Interviewer: The target is ribulose-phosphate 3-epimerase from Candidatus Dojkabacteria bacterium: MIKISPAILVSSESEIDKQLENYTKIFDQIDIDINVDGDDFEGKVTLDIQKVISDVIPFSDTSFSFHLMVSKPIELINKIEQSELASRIYYIIHQEAHYQEVIEKINPRNLGICIKAESRLKDIDFYKQFKEVQLMTIETGKQGNPFKPEILERVEWLRNEGYEGIVSLDGSINLNTASLVKDFDVNRVSVGSFFSNAEDVNLNKQKLELALNM

The starting design is a 73-residue minibinder: SPLSEEQLEIIVEYLVYLVRRARARARGEPPPPPAAGDGDDDPSSARVLEVFARQLAESGQAPEVERRVRERV

Predicted complex (target, then binder):
């Protein structure tokens, strides 16, 4: 069964408390996407990480994954682990980022590693150390970028090379792309606008579950 | 039932990607990302092609997809 996690996109102007309240009633796991460095990593948006922390703290019965789309994830991880969220957060970091400091602090058996659509694969032994490999299915930097079907080759490659961990997809997951994905050995999808634009999130969850698993 | 416009375009883009990858190989260039293997015989590409070919056969839309690919390559 392919698991579904809603993704909340965080920016300096985001008010995520309403999404959190709504999603925690429906989902057991929620992804928080922290994308403040942008494609050029020049820091176009200032992140108030303390507000994000305070917004998440009340939801102790929900599992949270923080997808850190930043060049220096260790800086955010240190702040989060110095807060009341300490030991409550699962981190997904990028292979394109300064990941080595994170691996020194957190055993990669407890980390996800994410790869951008435009980046080349590393050797399989790099991925085998991680609990989860997350594959971006869209190019970064543009909202509404189309789903890239060649990413499905990476799912097949991971499995053919013996990766036994969690494989997840992030980007442009909807009813149409779900029906194309269902025949591949994927464990989890991270879903943004299909839920954030929904009039009825629970109904859309039910529809997406059918498209992925029937 | 027929594949949606979005689904058809995704399959078309994959086939165009495969043609472009084959042309790069003929020129002695490395494959573009996100290629998983060194060549066109990669089991990963064969599996994706197999899945998409089955979906096209079930919907009867292979001729339309072939036409769109031909126009772009």
């Amino acid at each position: 069964m392919i698991k579904i996690s809603p993704a909340i996109l965080v920016s300096s102007e985001s008010e995520i408390d309403k999404q959190l309240e709504n999603y925690t009633k429906i989902f057991d796991q929620i992804d928080i996407d922290i994308n403040v460095d942008g494609d050029d990593f020049e820091g176009k948006v200032t992140l108030d990480i303390q507000k994000v922390i305070s917004d998440v703290i009340p939801f102790s019965d929900t599992s949270f994954s923080f997808h850190l789309m930043v060049s220096k994830p260790i800086e955010l991880i240190n702040k989060i682990e110095q807060s009341e969220l300490a030991s409550r957060i699962y981190y997904i970091i990028h292979q394109e980022a300064h990941y080595q400091e994170v691996i020194e602090k957190i055993n990669p058996r407890n980390l996800g590693i994410c790869i951008k659509a435009e980046s080349r694969l590393k050797d399989i032994d790099f991925y085998k150390q991680f609990k989860e490999v997350q594959l971006m299915t869209i190019e970064t930097g543009k909202q509404g970028n189309p789903f890239k079907p060649e990413i499905l080759e990476r799912v097949e490659w991971l499995r053919n090379e013996g990766y036994e961990g969690i494989v997840s997809l992030d980007g442009s997951i909807n009813l149409n792309t779900a029906s194309l994905v269902k025949d591949f050995d994927v464990n989890r999808v991270s879903v943004g606008s299909f839920f954030s634009n929904a009039e009825d999130v629970n109904l859309n969850k039910q529809k997406l579950e059918l498209a992925l698993n029937m | 039932s027929p594949l949606s416009e979005e689904q058809l375009e995704i399959i078309v883009e994959y086939l165009v990607y495969l043609v472009r990858r084959a042309r790069a190989r003929a020129r002695g260039e490395p494959p573009p990302p996100p290629a998983a293997g060194d060549g066109d015989d990669d089991p990963s590409s064969a599996r994706v092609l197999e899945v998409f070919a089955r979906q096209l056969a079930e919907s009867g839309q292979a001729p339309e997809v072939e036409r769109r690919v031909r126009e772009r390559v």

How does it sit?

Designer: Two helices and the loop between them lie against the target. Binder Ile10, Val48 and Phe52 cover a hydrophobic patch formed by target Phe147, Pro149, Leu152, Leu180 and Phe184, with polar contacts around it. All structures and binding effects here are computed from models, not measured.

Interviewer: What happens on changing binder Ser45 to Leu?

Designer: Predicted binding is much weaker. Ser45, in helix 2, hydrogen-bonds to target Glu153, and with leucine the binder has no reliable placement. A bulky hydrophobic group probably fits poorly beside that carboxylate. The starting design remains the incumbent.

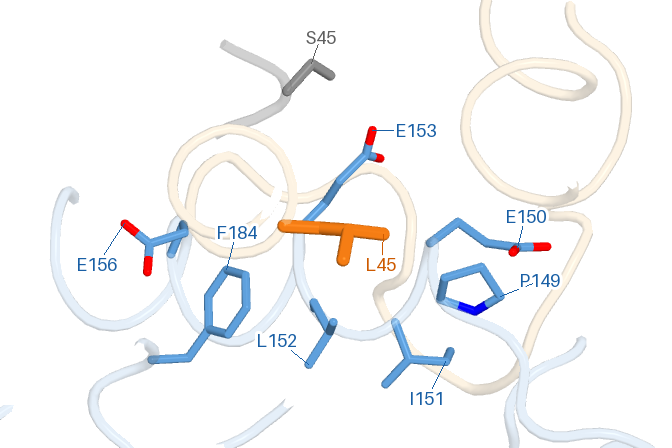
Binder Ser45 to Leu, overlaid on the earlier pose near target Glu153, with the old side chain gray, the new one orange and target residues blue. Each close-up shows one of several predicted models, with close polar atoms joined by dashes; the text goes by what most predictions agree on, which may be fewer bonds.

Interviewer: And binder Arg54 to Asn?

Designer: Predicted binding is about the same. This helix 2 position loses its salt bridge to target Asp183 and finds no lasting replacement, suggesting the bridge is dispensable. The incumbent keeps arginine.

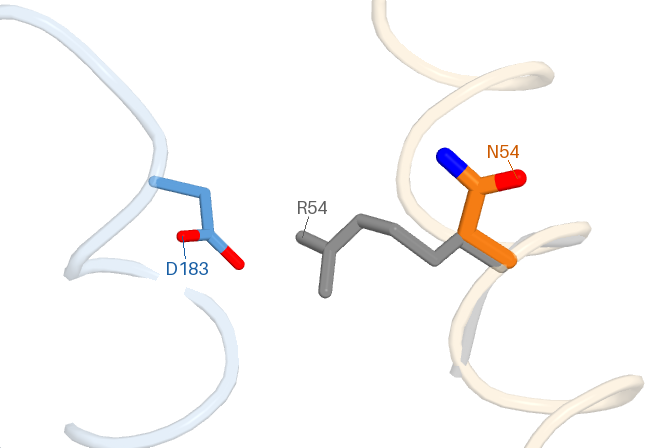
Binder Arg54 to Asn, with target Asp183.

Interviewer: What about binder Tyr17 to His?

Designer: It makes little difference to predicted binding. From helix 1, histidine still rests against target Glu150, but the hydrogen bonds from binder Tyr17 and Ser45 to target Glu153 both disappear. Neither seems essential, which points to leucine's bulk or greasiness as the earlier problem. Tyrosine stays.

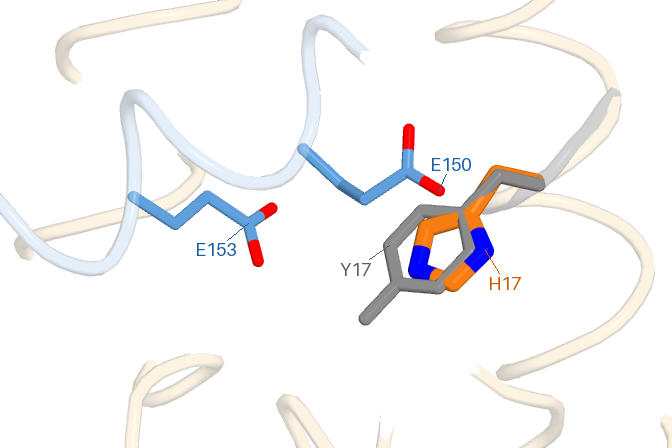
Binder Tyr17 to His, beside target Glu150 and Glu153.

Interviewer: How does changing binder Val51 to Tyr fare?

Designer: Predicted binding holds level. Valine, in helix 2, touches target Asp183 and Phe184. Tyrosine keeps those contacts, reaches target Leu180, and hydrogen-bonds to its backbone and to Asp183. The new bonds may only repay the cost of displacing water, and the change is not kept.

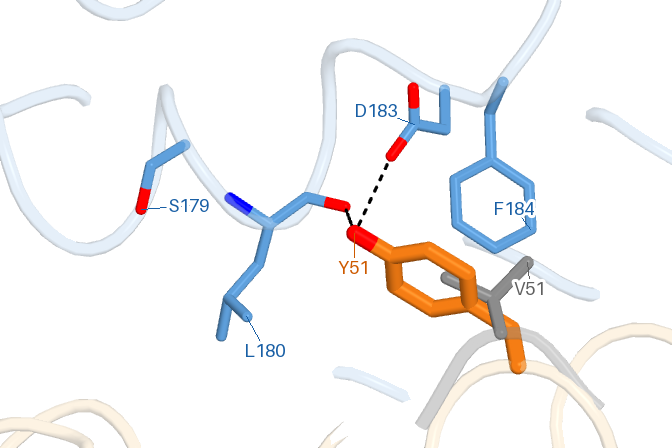
Binder Val51 to Tyr, among target Leu180, Asp183 and Phe184.

Interviewer: And binder Ser4 to His?

Designer: There is no real shift in predicted binding. Both residues hydrogen-bond to target Asn176 from the loop before helix 1. Histidine also leans against it, but binder Gln7 loses its bond to that residue's backbone, perhaps an even trade. Serine stays.

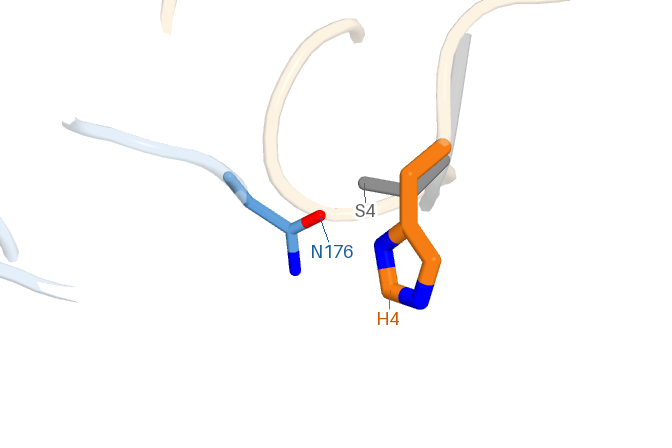
Binder Ser4 to His, next to target Asn176.

Interviewer: What does changing binder Gln55 to His do?

Designer: Predicted binding is stronger. Glutamine, in helix 2, only grazes target Ser179, Leu180 and Asp183, whereas histidine settles against Leu180. Its flat ring plausibly covers this edge of the hydrophobic patch better than a flexible amide. This design becomes the incumbent.

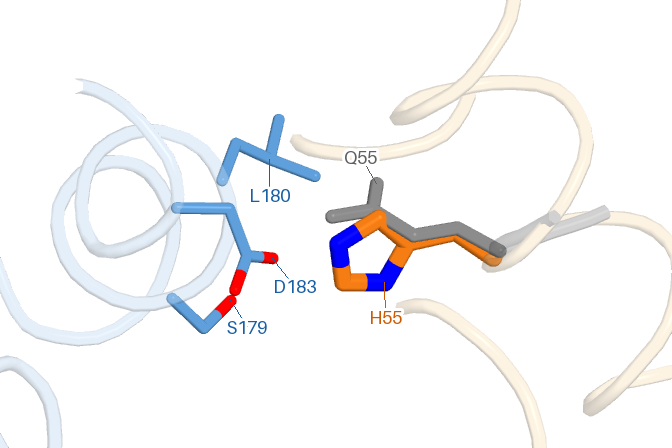
Binder Gln55 to His, with target Ser179, Leu180 and Asp183.

Interviewer: On that incumbent, what about binder Val48 to Asn?

Designer: The result is far weaker predicted binding. Valine, in helix 2, nestles against target Leu152, Glu153 and Phe184, while the variant has no dependable pose. Burying an amide against hydrophobic side chains likely leaves it short of hydrogen-bond partners. Valine stays.

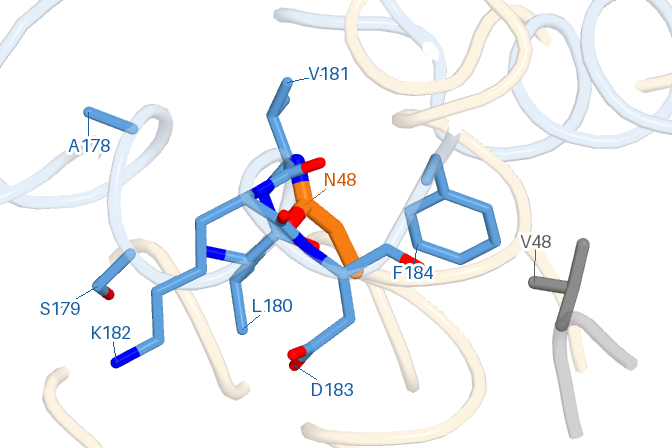
Binder Val48 to Asn, overlaid on the earlier pose, with target Leu180, Asp183 and Phe184.

Interviewer: And binder Arg21 to Glu?

Designer: Predicted binding becomes much weaker. Arginine, in helix 1, forms a salt bridge with target Glu153, and with glutamate the binder's position is uncertain. The likely cause is attraction turned into repulsion, so the incumbent is unchanged.

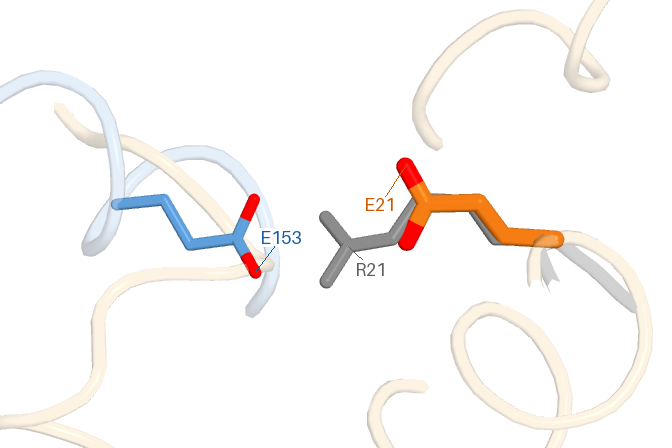
Binder Arg21 to Glu, overlaid on the earlier pose near target Glu153.

Interviewer: How does the trial of binder Glu6 to Arg go?

Designer: It gives far weaker predicted binding. Glutamate, early in helix 1, hydrogen-bonds to target Asn174 and Asn176, and no convincing arrangement emerges with arginine. Being longer, and a donor instead of an acceptor, it presumably cannot meet those amides in the same way. Glutamate stays.

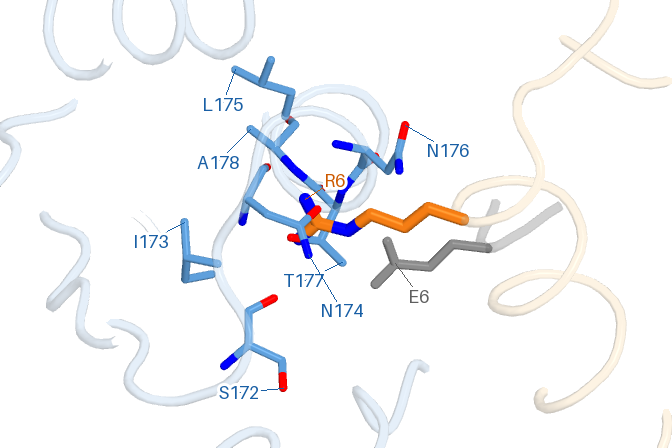
Binder Glu6 to Arg, overlaid on the earlier pose near target Asn174 and Asn176.

Interviewer: What about binder Gly37 to Asp?

Designer: Predicted binding hardly moves. This loop glycine only brushes target Arg120, and aspartate makes no persistent contact, probably facing solvent. Elsewhere, binder Ser44 picks up contact with target Glu156. The change is dropped.

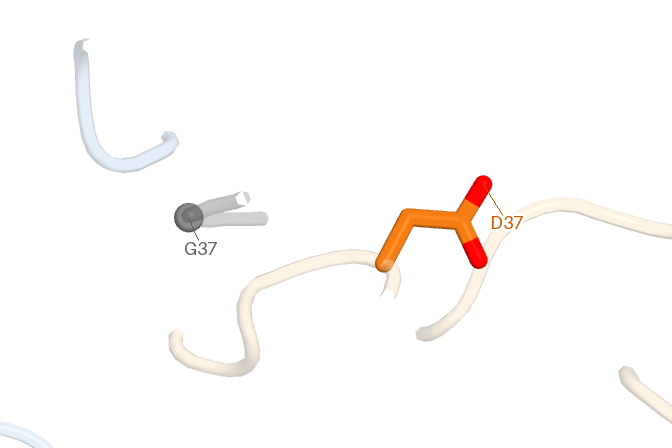
Binder Gly37 to Asp, with the old binder overlaid on the new pose and no target residue near enough to draw.

Interviewer: And binder Gln7 to Met?

Designer: Here predicted binding is weaker. Both side chains lie against target Asn176 and Leu180 from helix 1, but only glutamine hydrogen-bonds to target Ser179 and the Asn176 backbone. Packing alone apparently cannot replace those bonds. Glutamine stays.

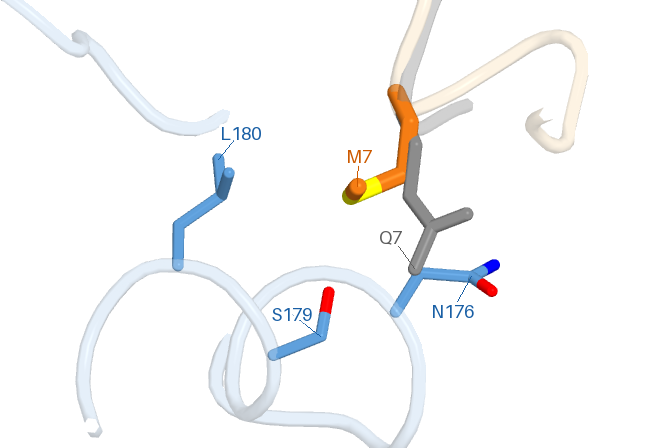
Binder Gln7 to Met, among target Asn176, Ser179 and Leu180.

Interviewer: What follows from changing binder Asp40 to Glu?

Designer: Predicted binding is essentially unchanged. The loop aspartate sits near the like charge of target Glu153, while glutamate has no regular contact with the target. Any relief from repulsion seems small, and the incumbent stands.

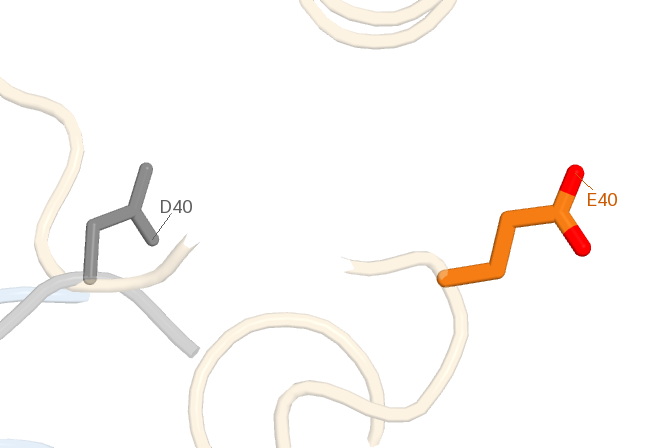
Binder Asp40 to Glu, with the old binder overlaid on the new pose and no target residue near enough to draw.

Interviewer: And binder Pro34 to Gly?

Designer: That makes predicted binding stronger. Glycine gives up the loop proline's packing against target Glu150 and Ile151 but keeps the backbone hydrogen bond to target Arg154. Meanwhile, binder Glu13 gains contact with target Pro149, and binder Tyr17 and Ala36 with target Glu153. A more flexible loop may let these residues settle closer. Gly34 joins His55 in the incumbent.

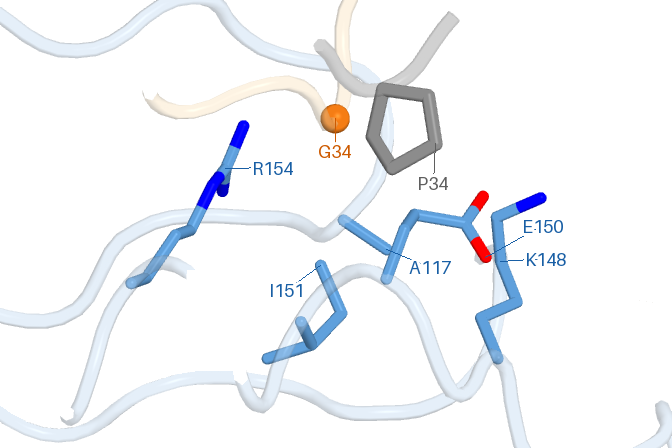
Binder Pro34 to Gly, near target Glu150, Ile151 and Arg154.

Interviewer: How about binder Ser44 to Ala?

Designer: Predicted binding comes out similar. In helix 2, alanine still touches target Glu153 but loses serine's contact with target Glu156 and its hydrogen bond to the backbone of target Trp157. The hydroxyl seems to add little, though the incumbent retains it.

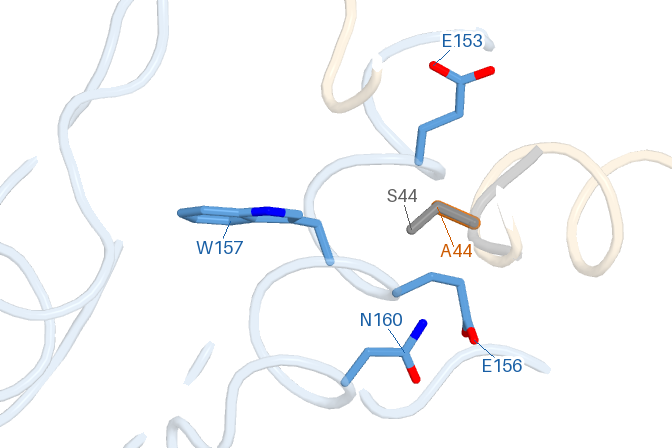
Binder Ser44 to Ala, with target Glu153, Glu156 and Trp157.

Interviewer: And binder Ala36 to Val?

Designer: That leaves predicted binding about where it is. The loop alanine already meets target Glu153, Arg154 and Trp157, and valine adds target Leu121. The contacts don't explain why this brings no gain. Alanine stays.

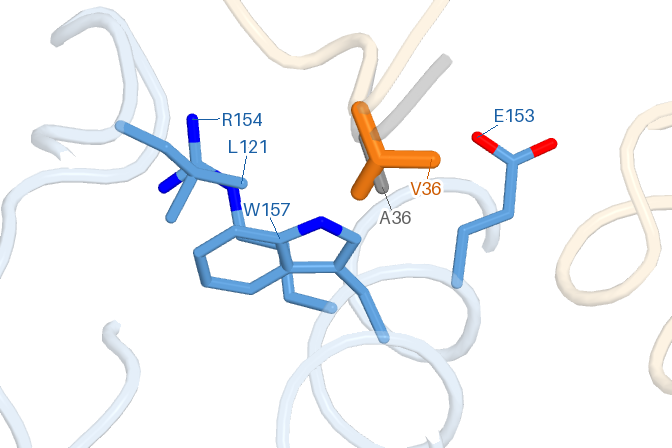
Binder Ala36 to Val, among target Leu121, Glu153, Arg154 and Trp157.

Interviewer: Which design is best overall?

Designer: The one carrying Gln55 to His and Pro34 to Gly. Its predicted binding is much stronger than the starting design's, and its interface is modelled with confidence.

Its sequence is: SPLSEEQLEIIVEYLVYLVRRARARARGEPPPPGAAGDGDDDPSSARVLEVFARHLAESGQAPEVERRVRERV

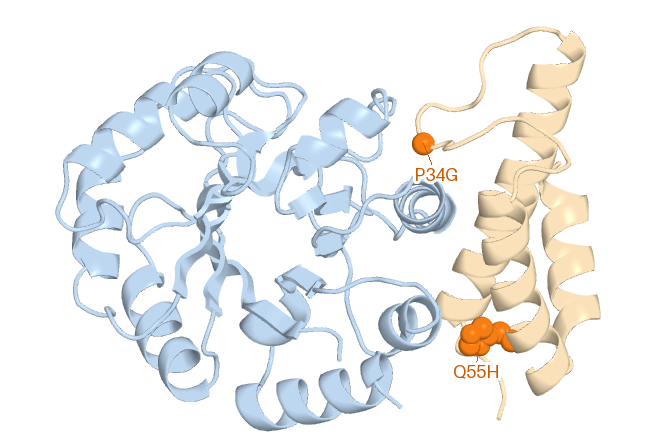
The whole final complex, with the target pale blue, the binder pale orange and side chains that differ from the start as orange spheres.

Interviewer: So what does this target want from a binder?

Designer: The predictions favor hydrophobic packing bordered by matched polar groups. On the binder, that means a compact nonpolar residue at 48 against target Leu152 and Phe184, and a positive charge at 21 and a small side chain at 45 facing target Glu153. They also favor a hydrogen-bond acceptor such as glutamate at 6 for target Asn174 and Asn176, and an amide at 7 for target Asn176 and Ser179. Histidine at 55 helps, apparently by covering target Leu180, as does glycine at 34, perhaps by loosening the loop. Binder Ile10, Tyr14 and Phe52 also sit in the interface, but no trial tests them.

The predictions argue against bulk at binder position 45, polarity at 48, charge reversal at 6 or 21, and losing the amide at 7. Extra contact alone is not enough, since larger side chains at 4, 36 and 51 touch more of the target and leave predicted binding about the same.